User: The target is the C-terminal-type domain of a bacterial Activator of Hsp90 ATPase homologue 1/2-like protein: MAKKLLTYEIDINASPEKVWHTMLDKETYEQWTAVFSAGSTYEGSWEEGAEIHFFDPDKSGMKAEIAENRLHEYISIKHLSMLQNGESVTGDEEWFPSYENYTFTKENDGTHLLVELEIPEEWAEMFDDMWPKGLQKVKELAES

The starting nanobody is: EVQLVESGGGLVQAGGSLRLSCVASGITISSRTLAWYRQPPGNERDWVATIMAQGTTYADSVKGRFTVSRDNAKNTLYLQMNSLEPEDTATYYCWDFNADIWGQGTLVTVSS

Folding the sequences together gives this model.
Amino acid sequence: MAKKLLTYEIDINASPEKVWHTMLDKETYEQWTAVFSAGSTYEGSWEEGAEIHFFDPDKSGMKAEIAENRLHEYISIKHLSMLQNGESVTGDEEWFPSYENYTFTKENDGTHLLVELEIPEEWAEMFDDMWPKGLQKVKELAES
Amino acid sequence: EVQLVESGGGLVQAGGSLRLSCVASGITISSRTLAWYRQPPGNERDWVATIMAQGTTYADSVKGRFTVSRDNAKNTLYLQMNSLEPEDTATYYCWDFNADIWGQGTLVTVSS
């Protein structure tokens, strides 16, 4: 299964600190990720080296580790496996590990947010539709 | 265990309509993100449509002709296909975004 690197960007009229917390703090995280799937949430920590699980109400999702955390500037999420019923599944995904990275750059009085992620090539067209909507939601939450 | 089972495929003439069904088990489809893909003979699998809690999205090639919907009581995802064209000929799959699970597919053949 071939992987593809996708990039998405948006300019937000809010500080990098505000954008960071809008994306990562649980209450707003759950709001913008609902664009992808309702009831999306996480358990764990964003601290560098910490384990974090991303999942829906049926406990389907991904197990990850925070590869890098530079507060209000950059976070790198290393996805390690799929989760089903809250448990890691092994041998099902040849594309792990895969990274999802966020870069928060101060520009003028706002933030340029860059999202980079590695996904199976088959998902690319769908993600090109979904991610701009997700980022628009982040912008709306951060600017309100 | 998550299972997705498609049905409703068949032979239809150009300009006709067909409704595909995808019955889910092991998940509750309400508010869940699910998609339809299709694989034309001898080609790669292409995205068709996605249904999310907030709405629906479609590939440009099917906009205005196809409608995705769900029946929560039957735990079933639908694809209504209208104004079918020969290039819509493909095996159609439903896909669960969160679990990365595919159905077995249902063949749609559109004759000219």

Where does it sit?

Advisor: Numbering runs sequentially along each chain, without an antibody scheme. The nanobody's CDR3 and framework cover the target's helical stretch from E122 to M130. Its CDR1 and CDR2 meet target residues V35 to A38, and CDR1 also reaches an acidic loop carrying D56 and D58. All structures and binding effects here are computed, not measured, and may be mistaken.

User: Call the best nanobody so far the template. What does R32H do in its CDR1?

Advisor: The mutant is predicted to bind more weakly. R32 forms salt bridges with target D56 and D58, which a shorter, mostly neutral histidine probably cannot match. The mutant has no reliable modelled placement.

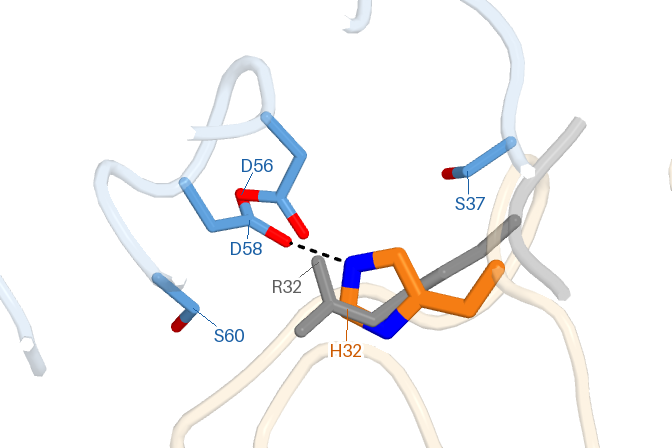
R32H near target D56 and D58, with the old side chain gray, the new one orange and target residues blue. Each close-up shows one of several predicted models, with close polar atoms joined by dashes; only those that persist from model to model count as bonds in the text.

User: And I27Y, also in CDR1?

Advisor: It is expected to hurt. I27 only grazes target D58, and the mutant's position is uncertain, so the contacts leave this unexplained.

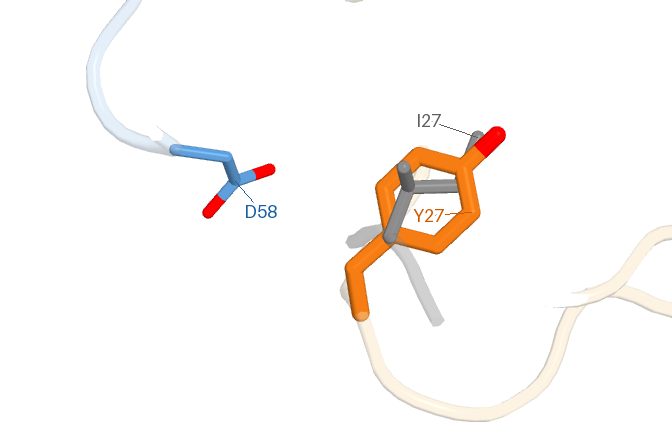
I27Y beside target D58.

User: What about M52Q in CDR2?

Advisor: The predicted effect is strongly positive, and this becomes the template. M52 rests against target M130, whereas glutamine hydrogen-bonds to the backbone of target V35 and F36, plausibly anchoring the loop. Nanobody N98 also gains a backbone bond with target G61.

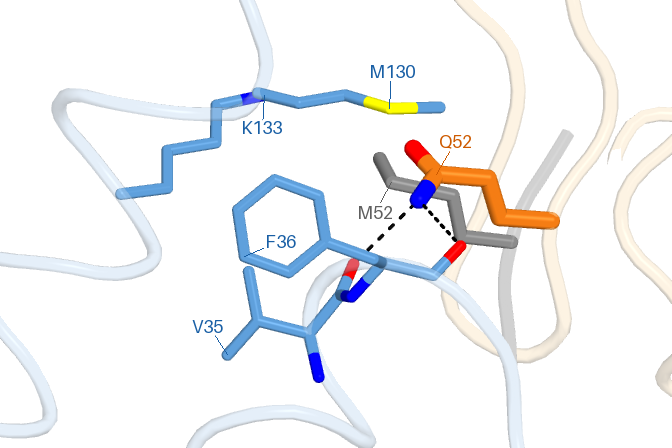
M52Q among target V35, F36 and M130.

User: T33H, A59L and F97E together?

Advisor: Predicted binding is much weaker, with no dependable pose. In the template, T33 bonds to the backbone of target F36, A59 skims target E125, and F97 nestles among target F36, M126, F127 and M130. Burying a charge there looks costly, but no replacement is isolated.

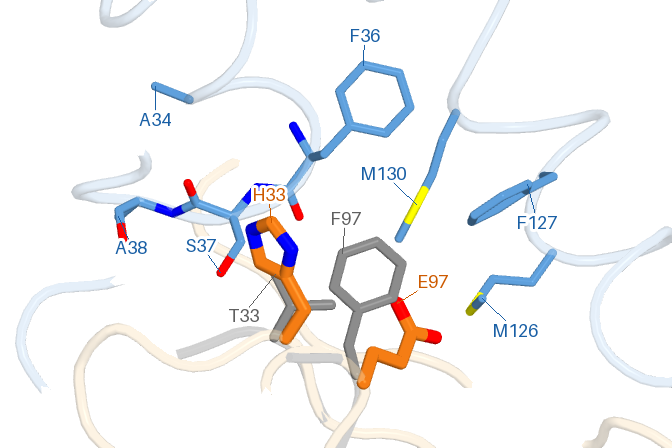
F97E and T33H, laid onto the template's pose, near target F36, M126 and F127.

User: T57S in CDR2?

Advisor: Predicted binding is essentially unchanged, so T57 stays. Serine hydrogen-bonds to target D129 and K133, which threonine only brushes. Such bonds may gain little over bonds to water.

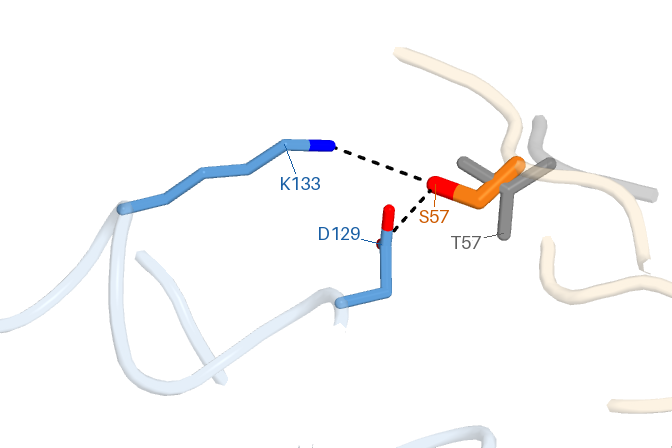
T57S with target D129 and K133.

User: How about R32N, F97L and N98F?

Advisor: They are expected to hurt badly, and no clear complex emerges. The mutant gives up R32's salt bridges, shrinks the hydrophobic side chain at 97, and removes the amide of N98, which hydrogen-bonds to target S37 and D56. Any of these could matter.

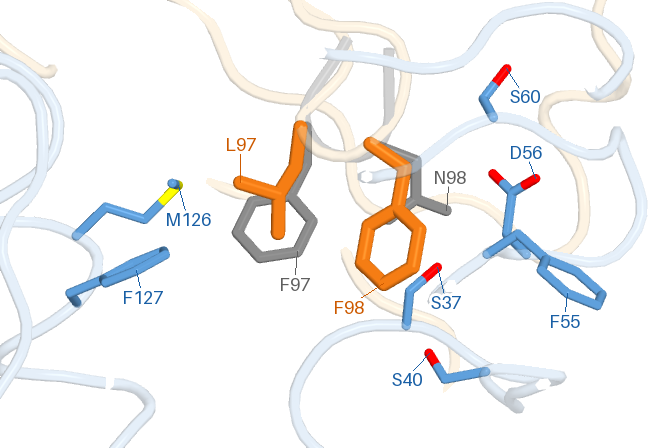
N98F and F97L near target S37, D56, M126 and F127.

User: S31T, R32H and N98G?

Advisor: This mutant is predicted to bind far more weakly, and its placement is unresolved. S31 hardly meets target A38, but R32 and N98 both hold target D56, so losing that shared grip is a plausible cause.

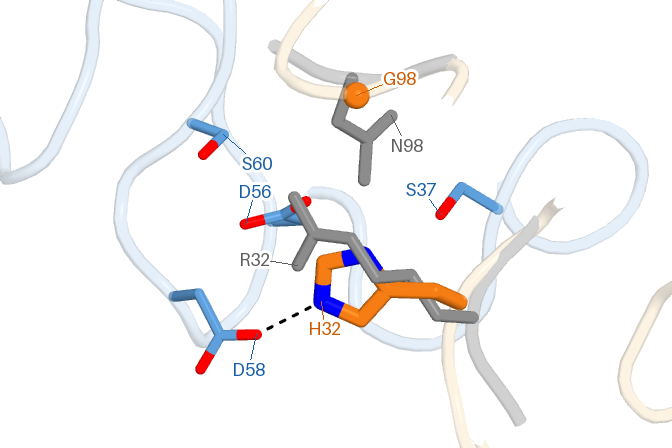
N98G and R32H around target S37, D56 and D58.

User: T57Y with N98R and A99I?

Advisor: The predicted effect is strongly negative, with no trustworthy pose. T57 lightly touches target D129, and A99 target S60, M82 and Q84. All the new side chains are larger, so crowding may contribute, alongside the loss of N98's amide.

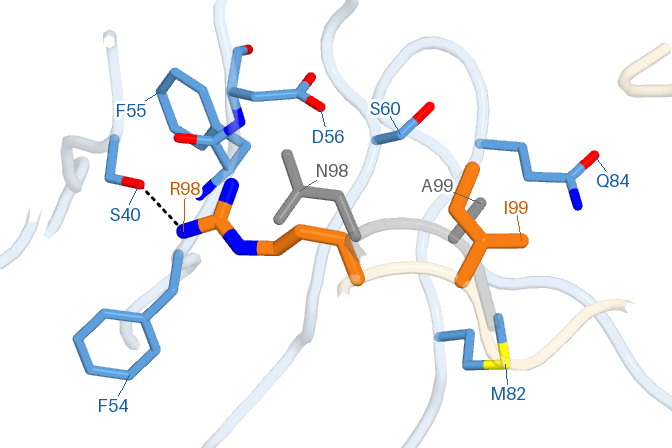
N98R and A99I near target D56, S60, M82 and Q84.

User: What does A53N do in CDR2?

Advisor: On this template it is expected to hurt greatly. Asparagine presses against target A38, which alanine only grazes, but finds no hydrogen bond. An unpaired amide may be the cost.

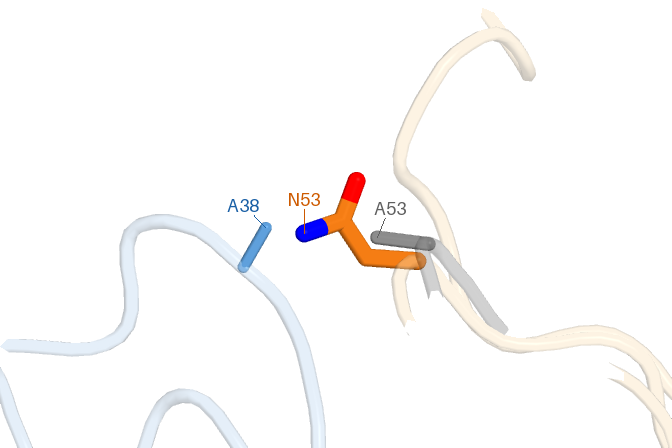
A53N beside target A38.

User: And A99I alone, in CDR3?

Advisor: Much weaker binding is predicted. Isoleucine leans on target S60, while neighbouring N98 loses its backbone bond with target G61. The added bulk probably displaces the loop.

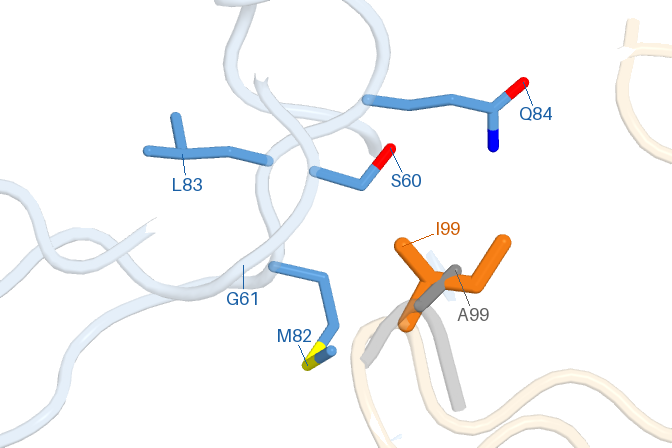
A99I near target S60, G61, M82 and Q84.

User: S31T, Q54E and D100N?

Advisor: The mutant is predicted to bind more tightly and becomes the template. N100 keeps the packing on target M82 and W123 while removing a negative charge near target D92. That relief may explain the gain, though it is not isolated. T31 makes only light contact, and E54 loses Q54's bond to the backbone of target V35.

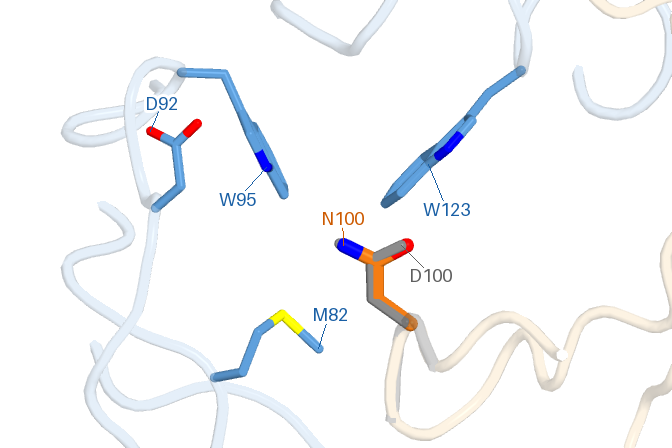
D100N with target M82, D92 and W123.

User: T33Y, W95M and A99R?

Advisor: These are expected to hurt severely, leaving the binding position undefined. W95's broad ring, which lies against target W123 and M126, is gone. So is T33's bond to target F36, and position 99 grows again. Their shares cannot be separated.

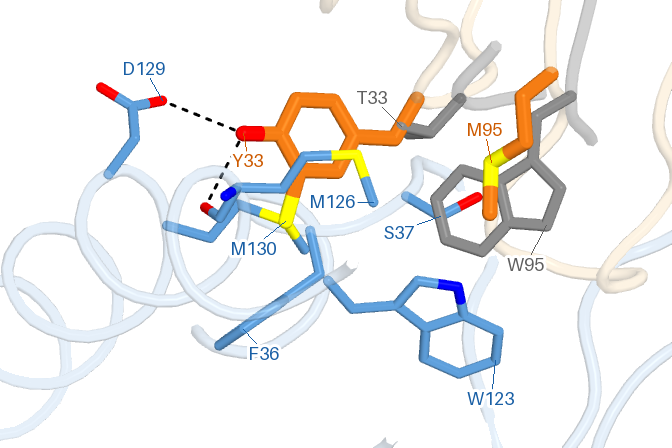
T33Y and W95M near target F36, W123 and M126.

User: T28S, R32H and N98G?

Advisor: The predicted effect is negative. Position 28 still just brushes target D58. H32 hydrogen-bonds to that aspartate in place of arginine's salt bridges, and G98 keeps only the backbone bond with target G61. Neither holds target D56 now, which likely matters.

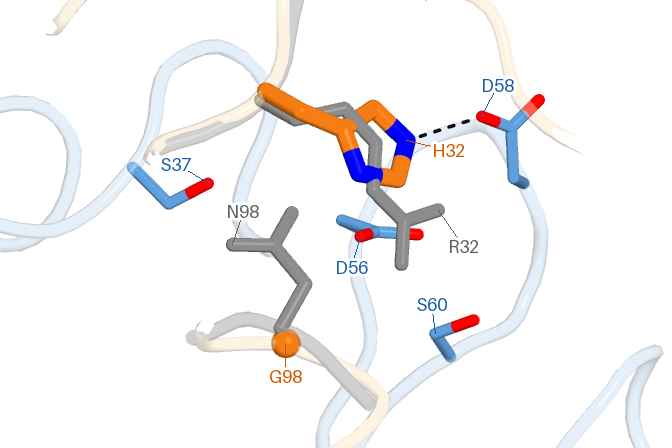
N98G and R32H with target S37, D56, D58 and S60.

User: T28Y, T33I and T57V?

Advisor: This combination is predicted to bind more weakly. Y28 gains a backbone bond to target D58, and V57 packs on target D129 as threonine does. I33 adds packing on target F36, S37 and M130, but both it and nanobody Q52 lose their bonds to the F36 backbone. The packing apparently fails to compensate.

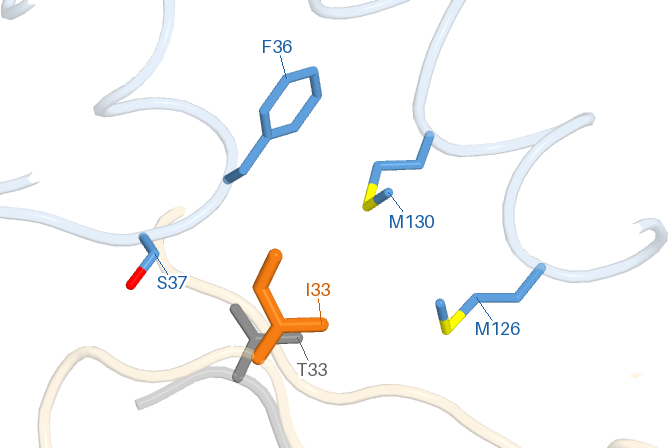
T33I among target F36, S37 and M130.

User: W95F in CDR3?

Advisor: It is expected to hurt. The smaller ring keeps target W123 but no longer reaches target M126, and nanobody W102 loses contact with target E122. Tryptophan's size seems useful here.

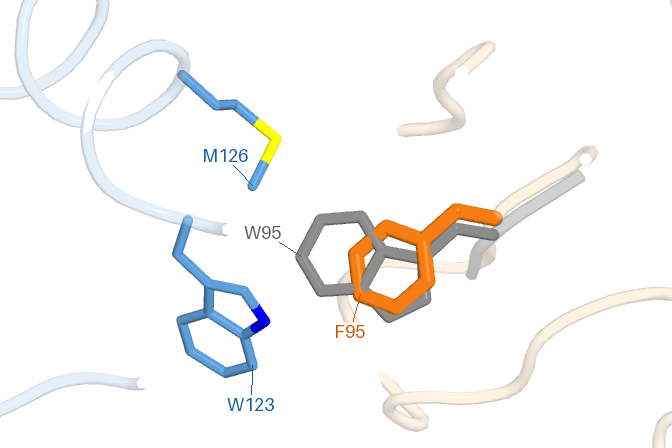
W95F against target W123 and M126.

User: Q52M, A53N and T57S?

Advisor: Tighter binding is predicted, making this the template. M52 trades glutamine's hydrogen bonds for packing on target F36 and M130. N53 now bonds to the backbone of target A34 and F36, and S57 to target D129. Since A53N alone is strongly unfavourable in predictions with Q52 present, its value seems to depend on its neighbours. Perhaps it takes over the anchoring role.

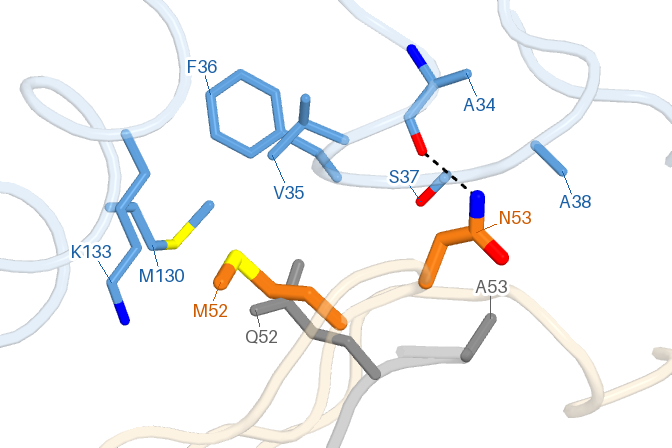
Q52M and A53N along target A34 to A38 and M130.

User: R32H, T33V and F97L?

Advisor: The predicted effect is about neutral, and the template stays. H32 hydrogen-bonds to target D56 and D58 instead of forming salt bridges. V33 swaps hydrogen bonds for packing on target F36. L97 keeps phenylalanine's partners and adds target M130. These gains and losses may cancel.

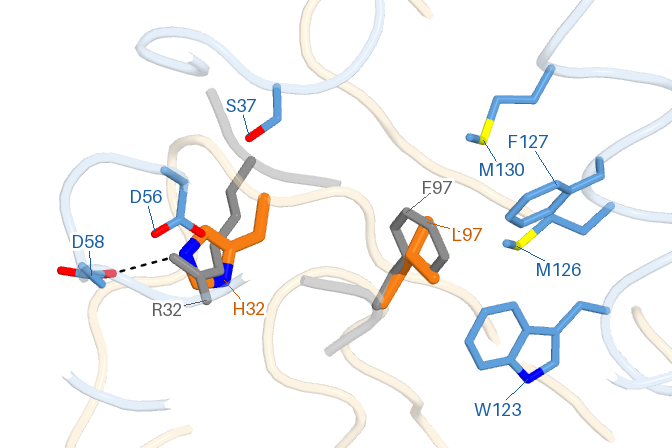
F97L and R32H near target D56, D58, W123, M126 and M130.

User: E54M, S57H and F97M?

Advisor: The mutant is predicted to bind much more weakly and has no settled pose. In the template, E54 lies against target V35, S57 bonds to target D129, and F97 packs against target W123, M126 and F127. Which change matters most is unclear.

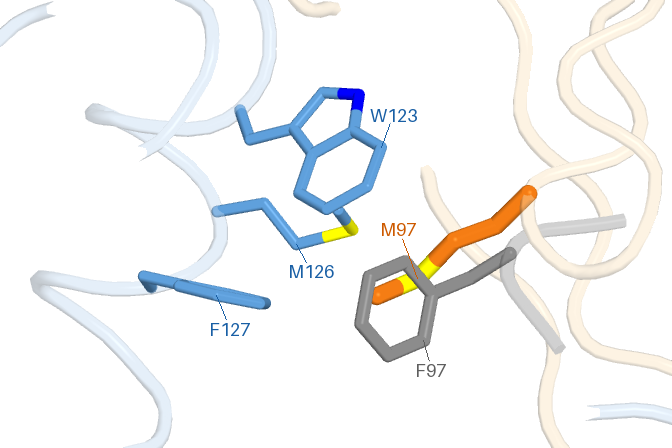
F97M near target W123, M126 and F127.

User: Which design comes out best, then?

Advisor: It carries S31T, A53N, Q54E, T57S and D100N, with methionine restored at 52. Its interface is confidently modelled, and it is predicted to bind far more tightly than the start: EVQLVESGGGLVQAGGSLRLSCVASGITISTRTLAWYRQPPGNERDWVATIMNEGTSYADSVKGRFTVSRDNAKNTLYLQMNSLEPEDTATYYCWDFNANIWGQGTLVTVSS

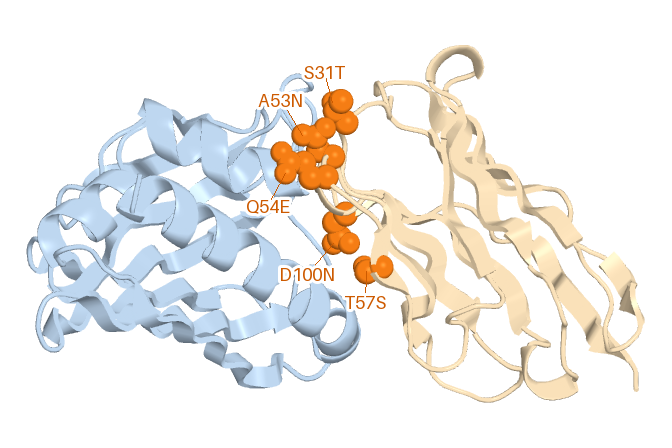
The final complex, with the target pale blue, the nanobody pale orange and side chains that differ from the start as orange spheres.

User: What does this target want from a binder?

Advisor: The predictions favor hydrophobic cover for target W123, M126 and F127, from tryptophan at nanobody 95 and phenylalanine at 97, where leucine passes in one combination. Framework W47, Y37 and R45, never varied, add packing on target M126 and polar contacts with target E122.

The target's acidic loop suits nanobody R32 and N98, which both engage its D56. The target backbone from A34 to A38 wants hydrogen-bond partners: nanobody T33, plus either Q52 or N53 alongside M52. A small hydroxyl side chain at nanobody 57 suits target D129, and neutral N100 appears preferable near target D92.

The predictions argue against bulk at nanobody 99, a smaller ring at 95, tyrosine at 27, N53 next to Q52, and giving up the hold on target D56.